Refining a minibinder against a springtail glutaredoxin

The target is mitochondrial glutaredoxin-2 from Folsomia candida, or possibly one domain of it.

Target sequence: MGNILGNQQPEQKQLSAMELKEIRGNLEKMIKENKVVVFSKTYCPYALKAKKTLDNLTKNYLVIELNGHPQGSEIQEILAQMTGASTVPRVFVGGVCIGGGDDTVRLYKSGELEKMLTN

The starting binder has 73 residues: QIEFKSVDELLEYYSEEQVLSAAREIFVRIYLELGMKITDEELEETFDDEDEREDFLSNLNEDDLREIAEFLQ

Computed backbone of the complex, before any changes:
């Protein structure tokens, strides 16, 4: 009794392939349309480190807090498929995943992160 | 001076309770380094939930793992 138009049943553990495809599409659009996107959790110290590091260079970055998001676990799973890592933070600059908190700090200290932000 | 590349390697030598206790210290240290206030709630959000605990442990880099091992030795 599936729906061909992507109508989704509310099932946390077993979202359909169509539901996951829709979420992925929304994530890809978000990543493409925003210079910096940080997928985060409000209490994660590595995510806080990444945000603090970015604050040195820009105030204009998008944060998605997964611990308050209705689809947070699904987003983490899709991010793992896209990037090879499920952990937060997952940081995107100019549509490219730069990694997690340690990668953000490393790129900041080398000056590479600033270059990526200015093109 | 044993080098560990993952939490799984630590668990070959130490109990989960030992590793988690040391990992809590890493969590607190990062907050202090950032000049941020930490409460029991942030610790509970991470360490009382299995998925959140595993997510945090997966973020531990080689320096963090070395620090844990040195603490537990």
């Amino acid at each position: 009794m599936g729906n061909i138009l992507g109508n989704q049943q509310p099932e946390q553990k077993q979202l359909s392939a169509m539901e996951l495809k829709e979420i992925r599409g929304n994530l890809e659009k978000m990543i493409k349309e925003n210079k910096v996107v940080v997928f985060s959790k409000t209490y994660c110290p590595y995510a806080l480190k990444a945000k603090k590091t970015l604050d040195n260079l820009t105030k204009n970055y998008l944060v998605i807090e997964l611990n308050g998001h209705p689809q947070g676990s699904e987003i983490q799973e899709i991010l793992a498929q896209m990037t090879g890592a499920s952990t937060v933070p997952r940081v995107f600059v100019g549509g490219v995943c730069i990694g997690g908190g340690d990668d953000t700090v490393r790129l900041y200290k080398s000056g590479e992160l600033e270059k990526m932000l200015t093109n | 001076q044993i080098e560990f590349k993952s939490v799984d390697e630590l668990l070959e030598y130490y109990s989960e309770e030992q590793v988690l206790s040391a990992a809590r210290e890493i969590f607190v240290r990062i907050y202090l380094e950032l000049g941020m206030k930490i409460t029991d709630e942030e610790l509970e959000e991470t360490f009382d939930d299995e998925d959140e605990r595993e997510d945090f442990l997966s973020n531990l880099n080689e320096d963090d793992l070395r620090e844990i091992a040195e603490f537990l030795q």

The site on the target combines helix residues, including Pro45, Tyr46, Leu48, Lys49, Lys52 and Asp102, with loop residues such as Lys41, Tyr43, Thr87 and Val88. All structures and binding effects here come from prediction, not from the laboratory. Each round mutates the incumbent, meaning the best binder so far.

In round 1, introducing Glu42Ala and Thr46Val into the binder's third helix greatly raises its predicted affinity. Ala42 still packs against the target's Tyr43, and Val46 rests on a ring that threonine only grazed. Binder Glu41 gains packing and a hydrogen bond there, while binder Glu52 loses its own hydrogen bond to Tyr43 and its salt bridge to target Lys41. Compact nonpolar side chains plausibly suit the ring better. Both mutations enter the incumbent.

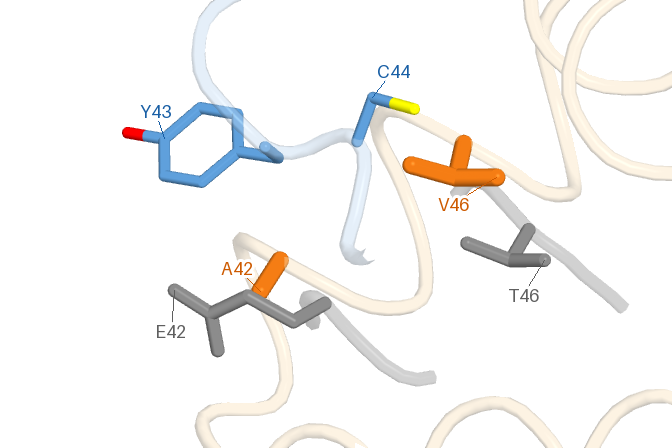
Glu42Ala and Thr46Val beside target Tyr43 and Cys44, with old side chains gray, new ones orange and target residues blue. Each close-up shows one of several predicted models, with close polar atoms joined by dashes; the description keeps to bonds found in a majority of the models.

In round 2, the model suggests that Leu34Tyr with Glu52Lys diminishes binding. On the second helix, Tyr34 keeps leucine's contacts with target Lys49 and Lys52 but loses Leu48. On the fourth, the new lysine leaves target Lys41 for Tyr43, perhaps repelled by the like charge. Binder Tyr31 and Glu41 also lose their hydrogen bonds to Tyr43. The incumbent stays.

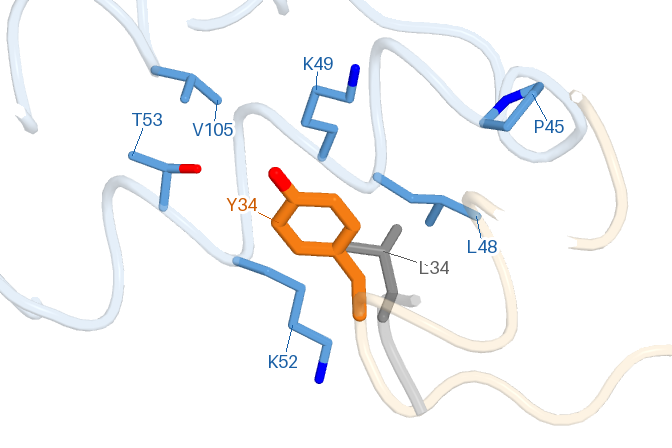
Leu34Tyr among target Pro45, Leu48, Lys49 and Lys52.

With Tyr31Ile and Glu50Val in round 3, the binder's computed hold loosens sharply. Tyr31, on the second helix, packs against target Pro45 and Leu48 and hydrogen bonds to the backbone of Tyr43. Isoleucine, shorter and lacking a hydroxyl, keeps only Pro45. Binder position 50 makes no steady contact either way, so losing the tyrosine is the likelier cause. Neither mutation is kept.

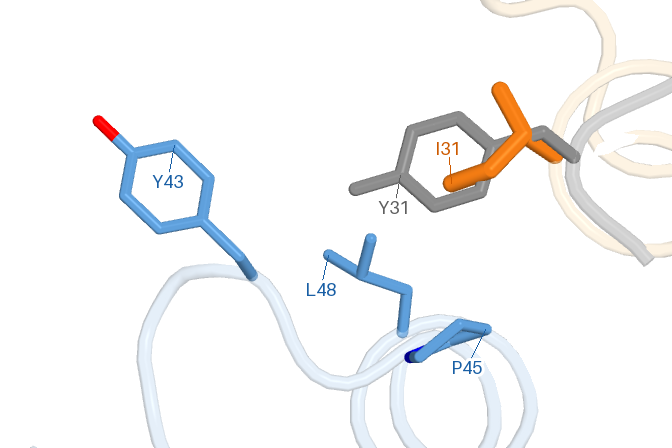
Tyr31Ile beside target Tyr43, Pro45 and Leu48.

Round 4 tests Ala42Glu with Asn59Ser, and predicted affinity drops steeply. The restored glutamate finds no steady contact. Ser59, on the fourth helix, still touches target Tyr46 but lacks asparagine's hydrogen bond to the Val88 backbone, probably because it is too short. The binder shifts, and its Glu41 and Glu45 leave target Tyr43. The pair is discarded.

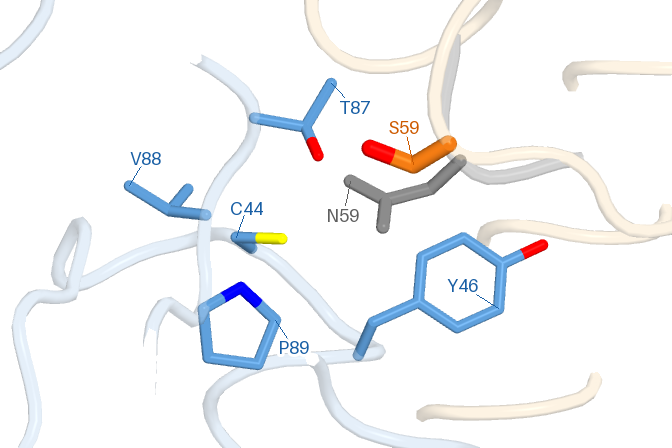
Asn59Ser near target Tyr46, Thr87 and Val88.

In round 5, the Val46Ile and Ser58Lys variant's predicted affinity decreases greatly. The model cannot place it reliably, so there are no new contacts to read. Isoleucine might crowd target Tyr43 where valine fits, or lysine might sit poorly by target Thr87, which serine only brushes. The incumbent is unchanged.

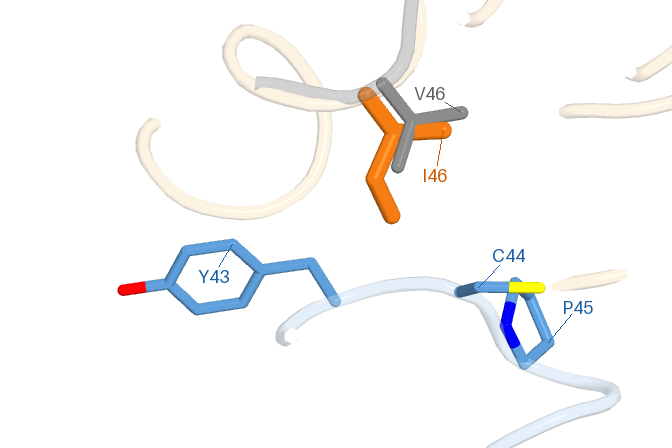
Val46Ile laid onto the earlier pose, near target Tyr43, Cys44 and Pro45.

In round 6, introducing Leu20Tyr and Ala42Trp greatly lowers predicted affinity. Again no dependable binding position emerges. Binder Leu20 has no steady target contact, whereas Ala42 lies against target Tyr43, where tryptophan may be too bulky. The tyrosine could also disturb the binder's own fold. Both are dropped.

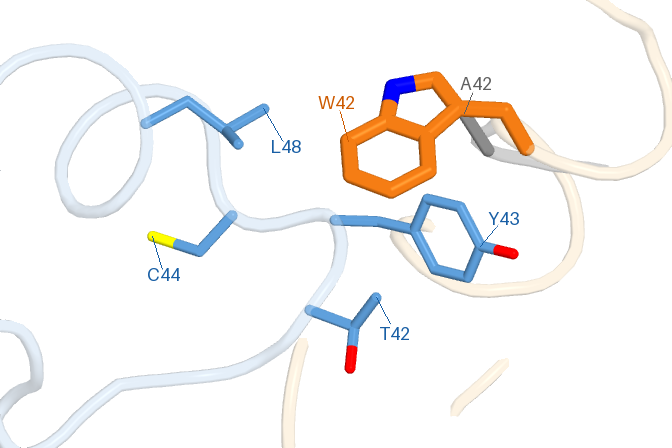
Ala42Trp laid onto the earlier pose, near target Thr42, Tyr43 and Leu48.

According to the model, Ile30Leu with Glu52Ile in round 7 likely weakens binding. Leu30, on the second helix, covers target Pro45 and Tyr46 as isoleucine does. Binder Ile52 trades target Lys41 for Asn67, and binder Asp51 takes up a salt bridge with that lysine. This apparently does not offset the losses, which include binder Glu41's contacts with target Tyr43. The incumbent remains.

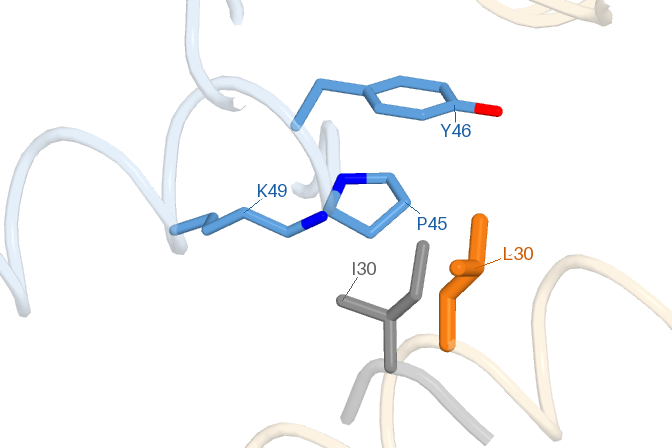
Ile30Leu against target Pro45, Tyr46 and Lys49.

With Glu16Gly, Phe27Trp and Glu45Tyr in round 8, the modelled hold loosens considerably. Trp27 packs on target Pro45 as phenylalanine does, and binder Tyr45 adds target Asn67 to its Tyr43 contact, while binder Met36 loses target Lys52. These contacts do not explain so large a fall. Gly16 makes no steady contact, but glycine could destabilize the second helix. None is retained.

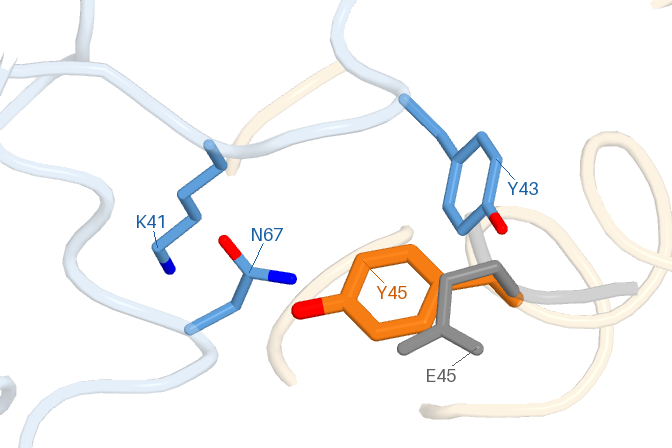
Glu45Tyr near target Lys41, Tyr43 and Asn67.

Round 9 pairs Phe27Met with Ser58Leu, and predicted affinity goes up. Met27 preserves the second helix's packing on target Pro45 with a more flexible side chain. Leu58, on the fourth helix, settles against target Thr87, which serine scarcely reaches. Extra nonpolar contact is a reasonable explanation, though the two mutations are not tested separately. Both join the incumbent.

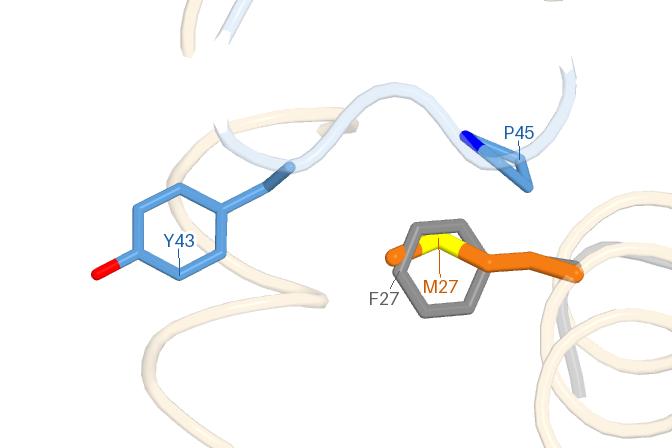
Phe27Met beside target Tyr43 and Pro45.

In round 10, the Met36Phe and Ala42Glu variant's computed affinity decreases sharply. The binder's loop methionine spans target Leu48 and Lys52, whereas the stiffer phenylalanine touches only Leu48. Glu42 hydrogen bonds to target Tyr43, but the binder moves and its Glu41 and Glu45 lose that ring. The same losses accompany Ala42Glu in round 4, suggesting that glutamate disrupts this patch. The incumbent stands.

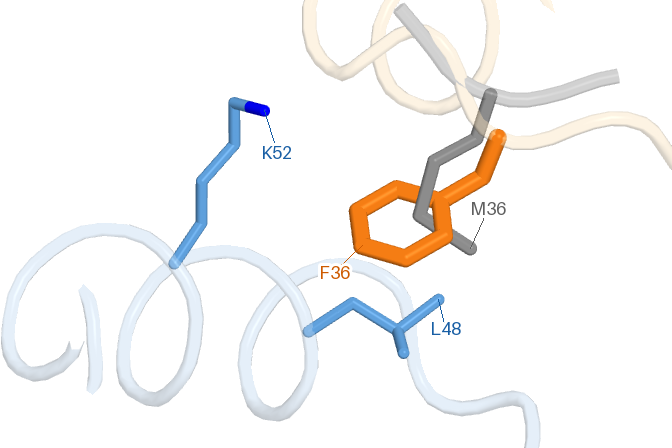
Met36Phe beside target Leu48 and Lys52.

In round 11, introducing Glu52Lys and Asn61Tyr lowers predicted affinity by a wide margin. The lysine again leaves target Lys41 for Tyr43. In the binder's loop, Tyr61 merely packs against target Asp102, replacing a hydrogen bond that suits a carboxylate. The pose shifts, and binder Tyr31 and Glu41 lose their hydrogen bonds to Tyr43, as in round 2. Neither mutation is adopted.

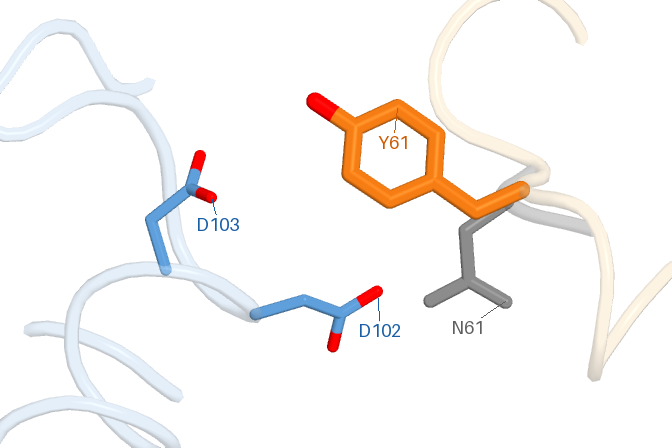
Asn61Tyr near target Asp102 and Asp103, with the old binder laid onto the new pose.

For round 12, the model indicates that Glu41Thr with Leu60Asn greatly diminishes binding. It gives no trustworthy arrangement of the complex. Threonine may be too short to reproduce binder Glu41's packing and hydrogen bond at target Tyr43. Binder Leu60 only skims target Tyr46, but a polar replacement could unsettle its loop. The incumbent is retained.

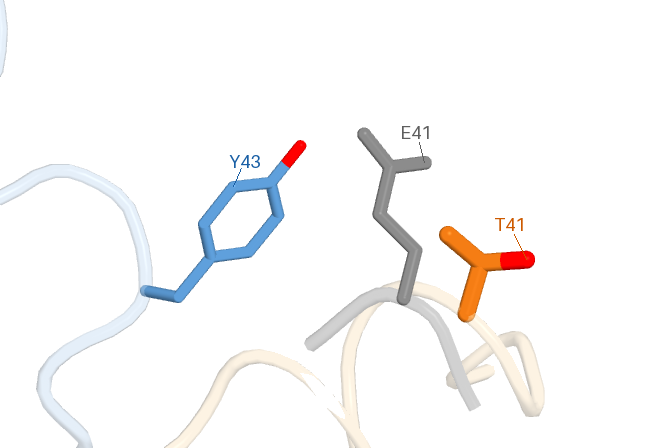
Glu41Thr laid onto the earlier pose, beside target Tyr43.

With Glu25Arg, Lys37Glu and Asp55Asn in round 13, the predicted hold tightens. Binder positions 25 and 37 make no steady target contact before or after. On the fourth helix, Asn55 gives up aspartate's salt bridge to target Lys41 and hydrogen bond to Gln76. It keeps Thr87, and now packs on Val88 and hydrogen bonds to its backbone. An amide can donate a hydrogen bond, which may suit this loop, although the two charge reversals could also contribute. All three are carried forward.

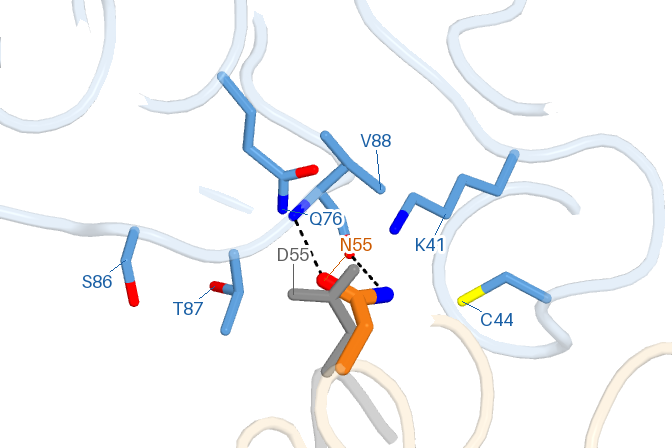
Asp55Asn among target Lys41, Gln76, Thr87 and Val88.

Round 14 combines Glu41His with Asp64Glu, and predicted affinity stays about level. Binder His41 packs on and hydrogen bonds to target Tyr43 just as glutamate does, so a negative charge seems unnecessary there. Glu64, on the fifth helix, keeps the hydrogen bond to target Tyr46 and adds some packing. With no clear gain, the incumbent stays.

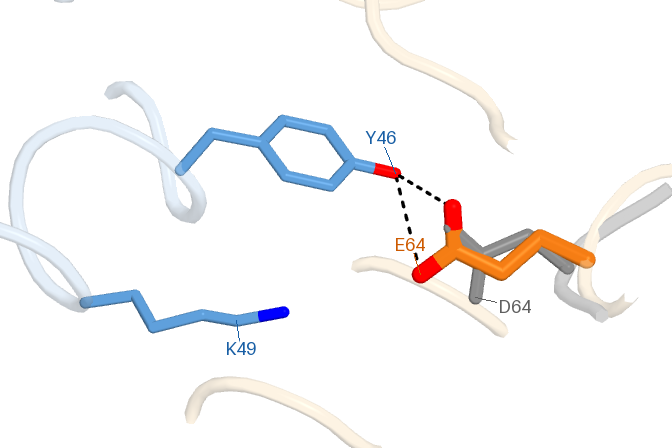
Asp64Glu beside target Tyr46 and Lys49.

In round 15, the Asn55His and Phe56Tyr variant's modelled affinity decreases. Binder Tyr56 packs on target Pro45 and Tyr46 as phenylalanine does. His55, however, loses the Val88 backbone hydrogen bond and only grazes target Lys41, Gln76, Ser86 and Thr87. Its ring probably fits this loop less well than the amide, though the added hydroxyl at 56 may share the cost. Both are set aside.

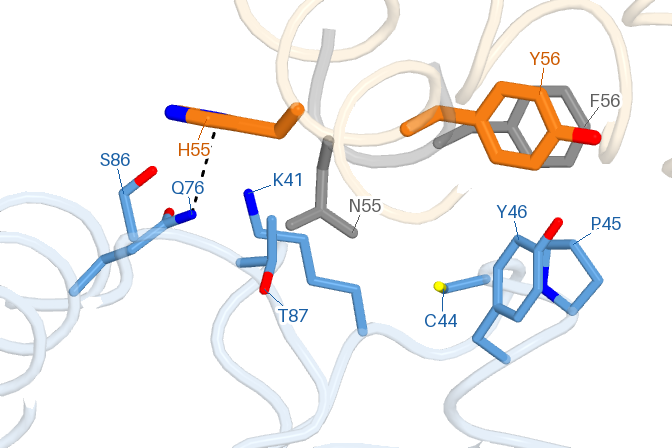
Asn55His and Phe56Tyr near target Lys41, Pro45, Tyr46 and Thr87.

In round 16, introducing Ile26Trp, Glu52Tyr and Leu60Phe greatly lowers predicted affinity. The model settles on no reliable pose. Binder Ile26 and Leu60 lie at the fringe of target Tyr46, and binder Glu52 rests on target Lys41. Three new aromatic side chains may overcrowd the interface or the fold, but their effects cannot be separated. The incumbent is kept.

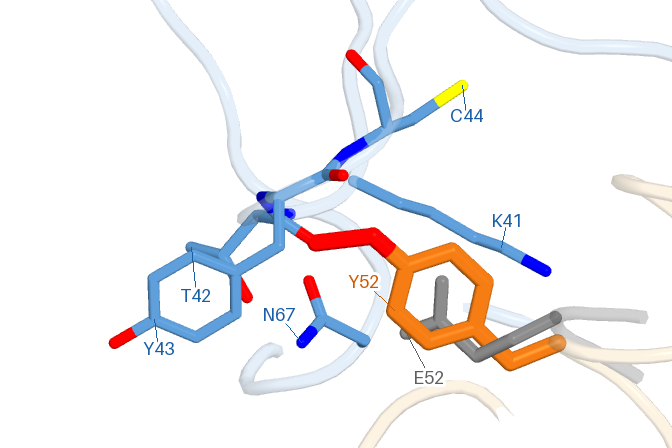
Glu52Tyr laid onto the earlier pose, near target Lys41, Tyr43 and Asn67.

The best design overall comes from round 13 and carries Glu25Arg, Phe27Met, Lys37Glu, Glu42Ala, Thr46Val, Asp55Asn and Ser58Leu. It is predicted to bind far better than the starting binder, with a confidently modelled interface.

Final sequence: QIEFKSVDELLEYYSEEQVLSAARRIMVRIYLELGMEITDEALEEVFDDEDERENFLLNLNEDDLREIAEFLQ

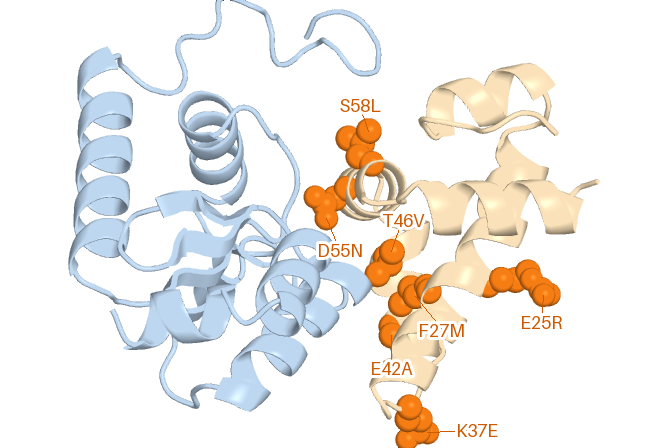
The final complex, with the target pale blue, the binder pale orange and side chains that differ from the start as orange spheres.

The predictions favor a binder that surrounds target Tyr43 with compact Ala42 and Val46, packing from Glu45, a backbone hydrogen bond from Tyr31, and a hydrogen-bonding glutamate or histidine at 41. The target's stretch from Pro45 to Lys52 takes nonpolar cover from binder Met27, Ile30, Leu34, Met36 and Phe56. Target Thr87 and Val88 suit leucine at binder position 58 and asparagines at 55 and 59 that reach the backbone. Binder Asn61 and Asp64 add hydrogen bonds to target Asp102 and Tyr46.

Because every mutation is tested in combination, the cautions are inferences. The predictions disfavor glutamate or tryptophan at binder position 42, larger aromatic rings in place of snug packing residues, and losing the backbone hydrogen bonds. They also favor keeping binder Glu52 beside target Lys41, though a salt bridge there appears dispensable: the best design lacks it, and several variants predicted to bind more weakly have it.